Minibinder variants against rubredoxin

The target is rubredoxin from the Terrabacteria group.

Target sequence: MNILEGFTKNDDLVEFICTKCNYSLWVPRFIVEELEQDNIFDGLDPSTPPQPDCQVCDGAMTPKSYIGVRGIKYEYNK

Starting binder, the first template: SRLARAFERLRRYILAAQALGRIAENASDPDLVAHFIEGMRKAKLAPSDMDALRRALRDGNPSEVKRIARRSRREFWKKALDVWFEILELARQQ

Predicted starting complex, target first:
């Protein structure tokens, strides 16, 4: 099965934006949930969103709107 | 094709990360950890530090098993995200 096919039909995408350079991209929700799970494993404060490194600069990406696996709502406004 | 190969790499990185997550979650159960390690070996999904993981298991050090598994899992998720970027760029060029 083509993994991209599954994403475009029935999966949520989560928009991430770099807080330094405003680079943005859409990431499949299941990947975002795994990044959140890493934060949980690391014992980070629940208010900390999934924050992968930006691919363009040395900043961090954050979700613009994402309801986590524990029901916490993560929002970012410029 | 380049796109098909990128999707296969994405799939393999995701599977490797998931298996390492299972190892981290079960680090205090050496038989279960050994089971997941053998499964990864048979599927040729080598973690970045398999020898260190095996040594920690042999030494009966579940904290070290958990630490190494988490580190390797995080690296595979970083690789998966990089491949996702590549897939989006390749799809745009089609």
């Amino acid at each position: 099965m083509n993994i991209l096919e599954g994403f475009t039909k029935n999966d949520d995408l989560v928009e991430f934006i770099c807080t330094k350079c405003n680079y943005s991209l859409w990431v499949p929700r299941f990947i975002v949930e795994e990044l959140e799970q890493d934060n949980i494993f690391d014992g980070l404060d629940p208010s900390t969103p999934p924050q992968p490194d930006c691919q363009v600069c040395d900043g961090a990406m954050t979700p613009k709107s994402y309801i986590g696996v524990r029901g916490i709502k993560y929002e970012y406004n410029k | 094709s380049r796109l098909a190969r990128a999707f296969e790499r994405l799939r393999r990185y995701i599977l490797a990360a998931q298996a390492l997550g299972r190892i981290a979650e079960n680090a205090s159960d050496p038989d279960l950890v050994a089971h997941f390690i053998e499964g990864m070996r048979k599927a040729k999904l080598a973690p970045s530090d398999m020898d260190a993981l095996r040594r920690a298991l042999r030494d009966g050090n579940p904290s070290e098993v958990k630490r190494i598994a988490r580190r390797s899992r995080r690296e595979f998720w970083k690789k998966a995200l990089d491949v996702w970027f590549e897939i989006l760029e390749l799809a745009r060029q089609q």

All structures are predicted, and every outcome is computed from their interfaces rather than measured.

Variant 1. Q18N shortens Gln18, in helix 1 of the binder, by one methylene while keeping its amide. The template has no reliable docking position, so the partners of Gln18 are unknown. The variant ranks lower and is set aside. Its placement is also uncertain, which leaves no contacts to explain the drop.

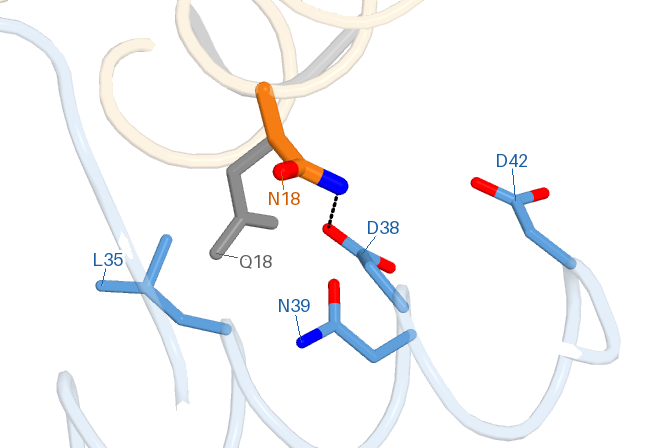
Q18N, with the old binder laid onto the new pose, showing the old side chain in gray, the new one in orange and target Leu35, Asp38, Asn39 and Asp42 in blue. Each close-up shows one of several predicted models, with close polar atoms joined by dashes; only those that persist from model to model count as bonds in the text.

Variant 2. F7L trades the aromatic ring of binder Phe7, a helix 1 residue with no assignable contacts, for a branched aliphatic side chain. Predicted affinity is about the same, and the template stays. Leucine is still fairly bulky and hydrophobic, and the binder still lacks a well-defined position on the target.

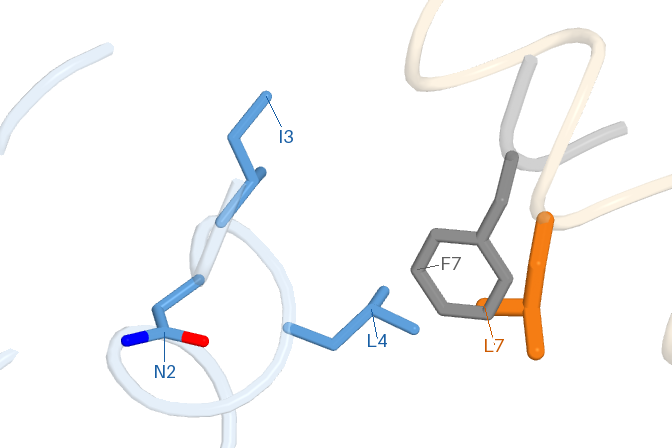
The binder's F7L mutation with target Asn2, Ile3 and Leu4.

Variant 3. L81I replaces binder Leu81, in helix 4, with its isomer. What the leucine touches is unresolved. The mutation is expected to reduce affinity and is not kept. No dependable complex emerges, but isoleucine branches next to the backbone, which may suit the helix or its packing less well.

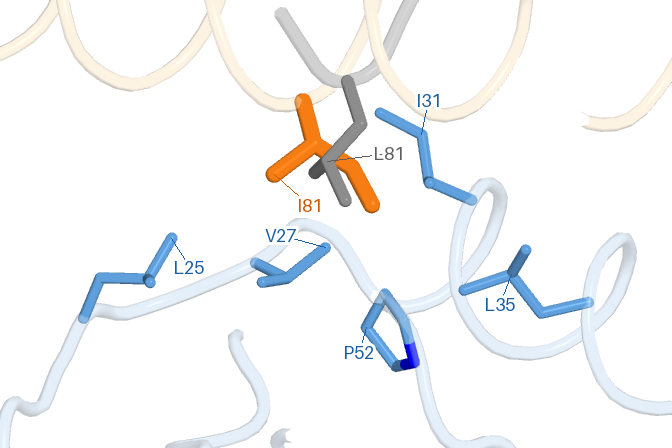
L81I with target Leu25, Val27, Ile31, Leu35 and Pro52.

Variant 4. R74V puts a short hydrophobic side chain in place of binder Arg74 in helix 4, whose partners are likewise undetermined. It ranks lower than the template, so arginine stays. The valine's contacts cannot be read either. Losing a positive charge may be costly against this acidic target, and valine is also a poorer helix former.

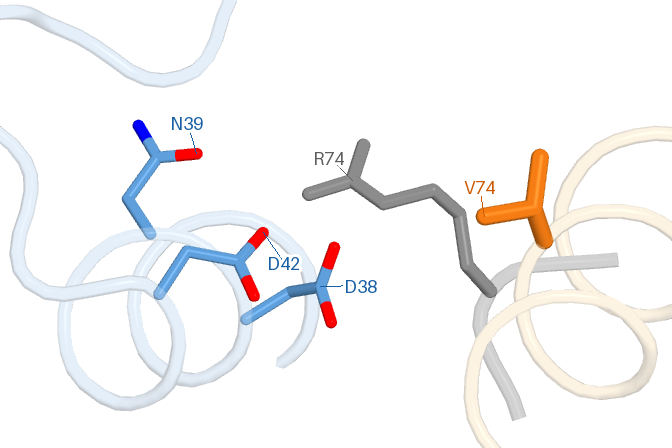
R74V with target Asp38, Asn39 and Asp42.

Variant 5. L10K introduces a positive charge at binder Leu10 in helix 1, where the template offers no trustworthy contacts. This change is expected to reduce affinity and is dropped. Docking remains uncertain, so the idea that the position needs a hydrophobic residue rests on general chemistry.

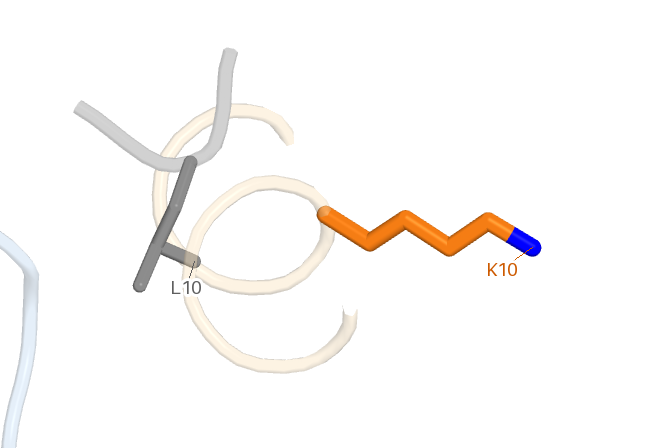
L10K, with the old binder laid onto the new pose and no target residue close enough to draw.

Variant 6. W84R exchanges the indole of binder Trp84, in helix 4 and without established partners, for a flexible, charged side chain. The variant ranks lower, and tryptophan is retained. Arg84 cannot be placed against the target with confidence. The loss of a broad packing surface is a plausible cause.

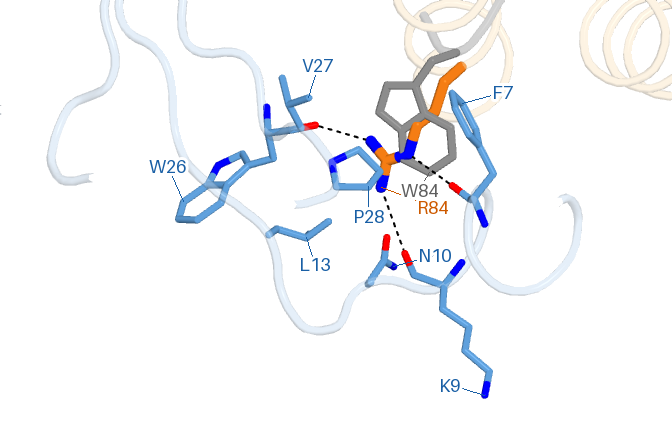
W84R with target Phe7, Lys9, Asn10, Leu13, Trp26, Val27 and Pro28.

Variant 7. E25L turns binder Glu25, in helix 1, from acidic to hydrophobic. Its contacts in the template are unknown. The ranking is essentially unchanged, and the mutation is not carried forward. The binding mode stays unresolved, with no sign that this charge matters much.

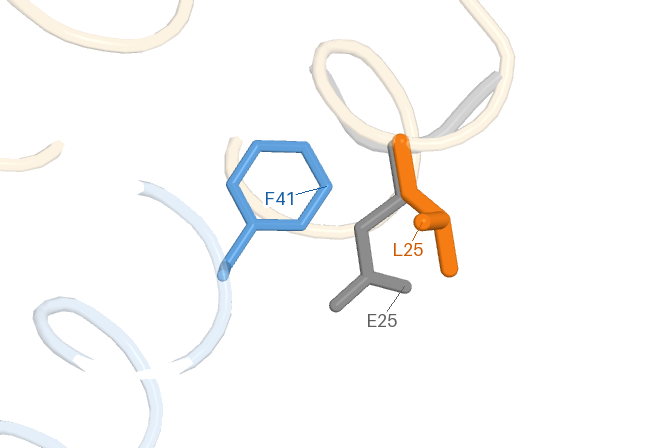
E25L, with the old binder laid onto the new pose and target Phe41 drawn.

Variant 8. D82Y substitutes a large aromatic residue for binder Asp82 in helix 4, again with no defined contacts to start from. It ranks about level with the template, which is kept. Tyrosine does not settle the docking, and its extra surface apparently adds little.

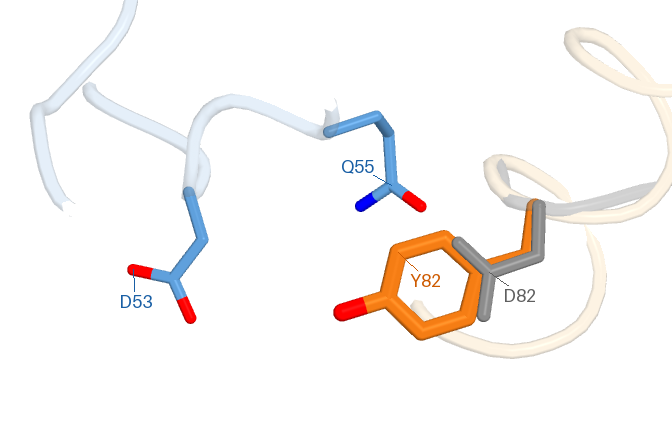
D82Y with target Asp53 and Gln55.

Variant 9. F7A cuts binder Phe7, whose partners are unresolved, back to a methyl group. The mutation is expected to enhance affinity, and this variant becomes the template. The binder now docks in a credible position, with Ala7 just brushing target Ile3 and Phe7. Since leucine here makes no difference, the gain probably comes from removing enough bulk for helix 1 to approach the target.

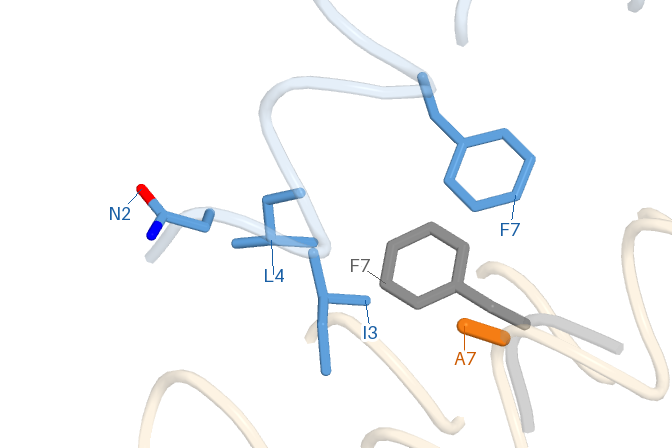
The binder's F7A mutation with target Asn2, Ile3, Leu4 and Phe7.

Variant 10. Q18R places a longer, positively charged side chain at binder Gln18, which makes no consistent contact with the target in the F7A template. The variant ranks far higher and takes over as the template. Arg18 only grazes target Phe30, too little to explain so large a gain. Greater reach and attraction to an acidic surface may contribute, which would also fit the lower rank of the shorter, neutral asparagine.

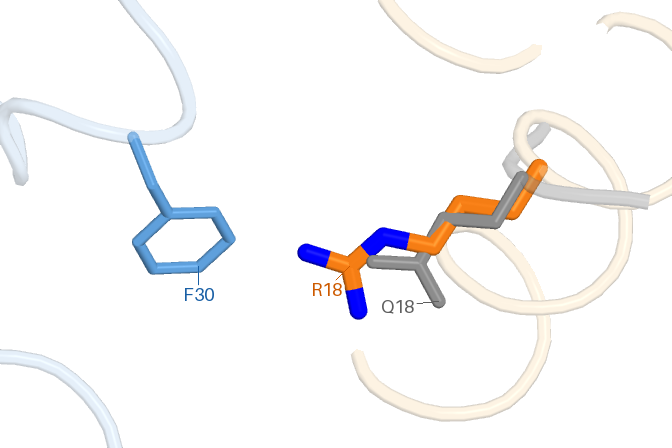
Q18R with target Phe30.

Variant 11. F85V shrinks binder Phe85, which rests against target Tyr23 and Gln55 from helix 4. It is expected to enhance affinity and joins F7A/Q18R in the template. Val85 keeps the contact with target Gln55 and meets Leu25 instead of Tyr23. Elsewhere, binder Arg18 gains a salt bridge to target Glu34, and binder Trp77 gains contact with target Leu35. Binder Arg73 and Leu88 lose their packing against target Phe41 and Leu25, respectively. The smaller side chain seems to let the binder reseat, so the benefit may arise well away from the mutation.

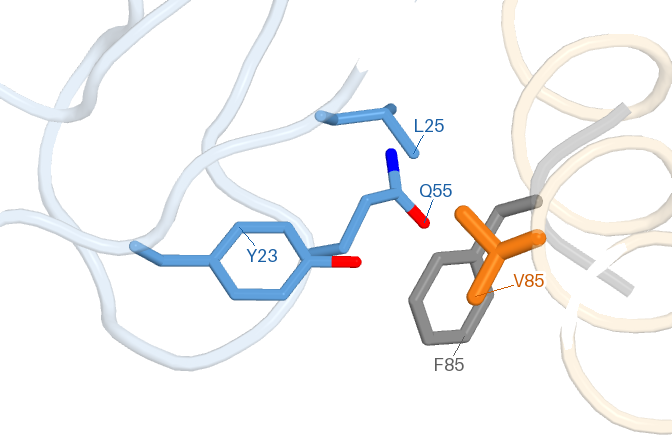
F85V with target Tyr23, Leu25 and Gln55.

Variant 12. W77V shrinks binder Trp77, a helix 4 residue that lies across Ile31, Glu34 and Leu35 of a target helix. The variant ranks far lower, and the template is unchanged. With valine, the binder no longer has a reliable placement. The indole likely serves as an anchor, spanning neighboring helical turns that a short side chain cannot cover, even a hydrophobic one.

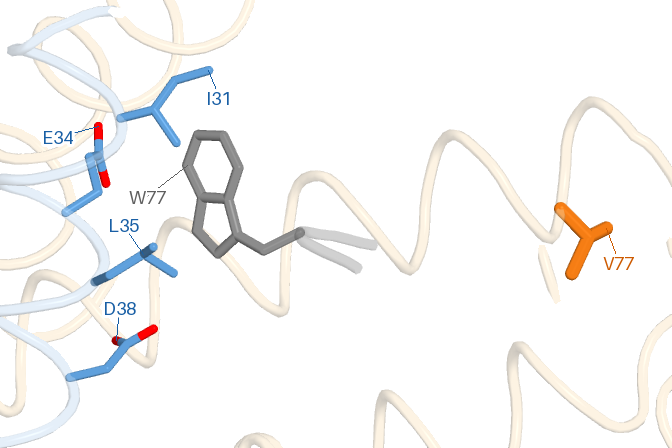
W77V, with the variant laid onto the template's pose and target Ile31, Glu34, Leu35 and Asp38 drawn.

Variant 13. R11M removes the charge from binder Arg11, which leans on target Phe7 from helix 1. Predicted affinity holds roughly steady, and arginine remains in the template. Met11 sits against the same ring. This suggests that the contact depends on the long nonpolar stretch both side chains offer, with little contribution from the charged tip.

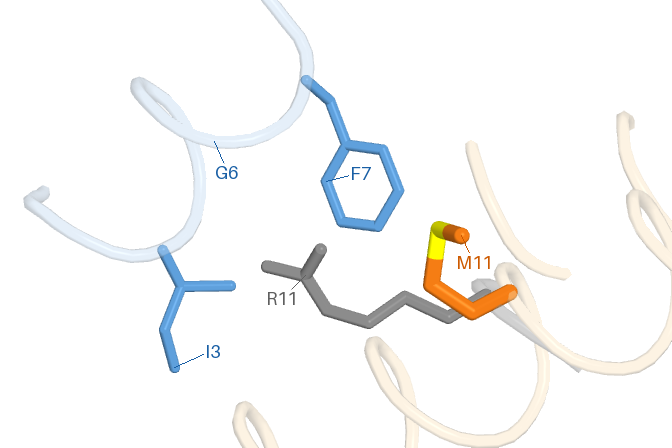
R11M with target Ile3, Gly6 and Phe7.

Variant 14. K78R swaps one basic residue for another at binder Lys78 in helix 4, which forms a salt bridge with Asp53 in a target loop. The two designs rank about equally, so lysine stays. Arg78 makes only glancing contact with target Asp53, and the salt bridge is gone. That ion pair probably contributes little, as is common when water competes for the charged groups.

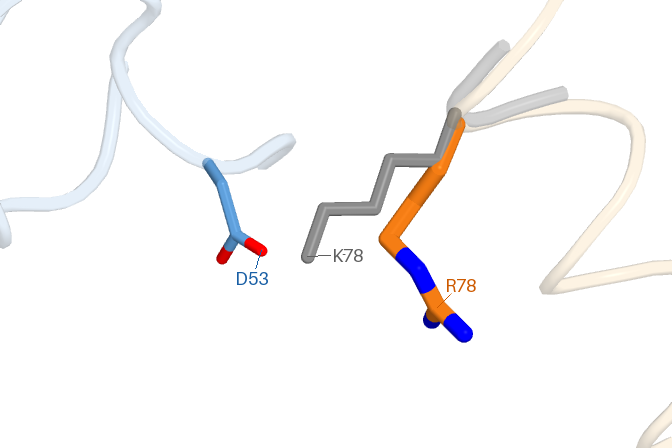
K78R with target Asp53.

Variant 15. I14W enlarges binder Ile14, a helix 1 residue nestled against target Phe7 and Phe30. The mutation is expected to reduce affinity sharply and is not adopted. Trp14 retains target Phe30 but loses Phe7, and the salt bridges from binder Arg18 and Lys78 to target Glu34 and Asp53 both disappear. The indole is probably too large for the space by the two rings and shifts the binder, disturbing contacts on both of its interface helices.

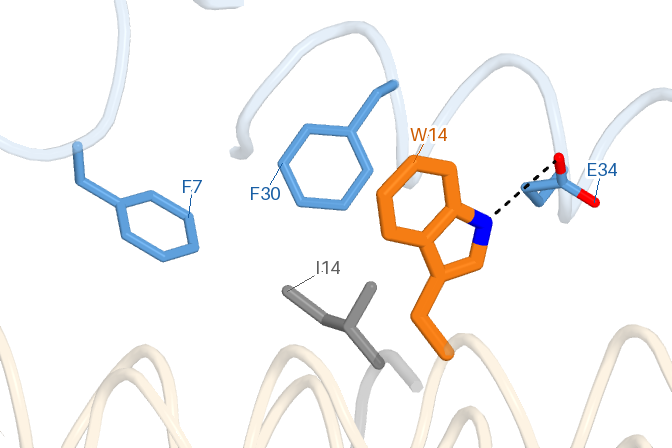
I14W with target Phe7, Phe30 and Glu34.

Variant 16. A19V adds two methyl groups to binder Ala19 in helix 1, which has no persistent contact with the target. There is no appreciable change in rank, and the template stands. Val19 does not engage the target either, so the position seems to lie outside the interface despite being next to binder Arg18.

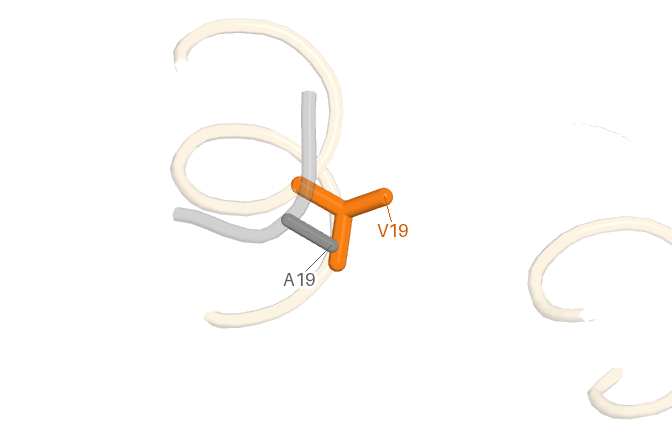
A19V, with no target residue close enough to draw.

The best design overall is F7A/Q18R/F85V. It ranks far higher than the starting binder, and its interface is predicted with confidence.

Final sequence: SRLARAAERLRRYILAARALGRIAENASDPDLVAHFIEGMRKAKLAPSDMDALRRALRDGNPSEVKRIARRSRREFWKKALDVWVEILELARQQ

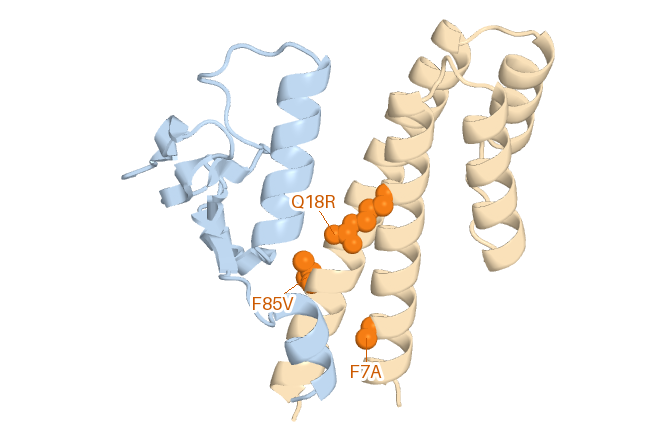
The whole final complex, with the target in pale blue, the binder in pale orange and the F7A/Q18R/F85V side chains as orange spheres.

The predictions favor a hydrophobic face built from binder helices 1 and 4. On helix 1, Ala7, Leu10, Arg11 and Ile14 gather around target Phe7, while binder Ile14 also reaches target Phe30 and binder Leu3 meets target Ile3. Binder position 7 does best with a small side chain and position 14 with a medium aliphatic one, whereas position 11 accepts arginine or methionine.

On helix 4, the models favor a large aromatic at position 77, covering target Ile31, Glu34 and Leu35, and a compact hydrophobic residue at position 85, against target Leu25 and Gln55. Binder Leu81 fits against target Val27 and Pro52. Binder Trp84 contacts target Leu4, Phe7 and Pro28 and hydrogen-bonds to the backbone of target Trp26.

Basic binder residues complement the target's acidic side chains: Arg18 pairs with Glu34, Arg73 with Glu34 and Asp38, and Arg74 with Asp42. The bridge from binder Lys78 to target Asp53 appears dispensable, and binder Arg70 packs against target Phe41.

The predictions argue against bulky residues at binder positions 7 and 85, and most strongly against tryptophan at 14 or valine at 77. They also disfavor L10K, Q18N, R74V, L81I and W84R, although those comparisons involve binders without a reliable placement, so their link to the final contacts is an inference.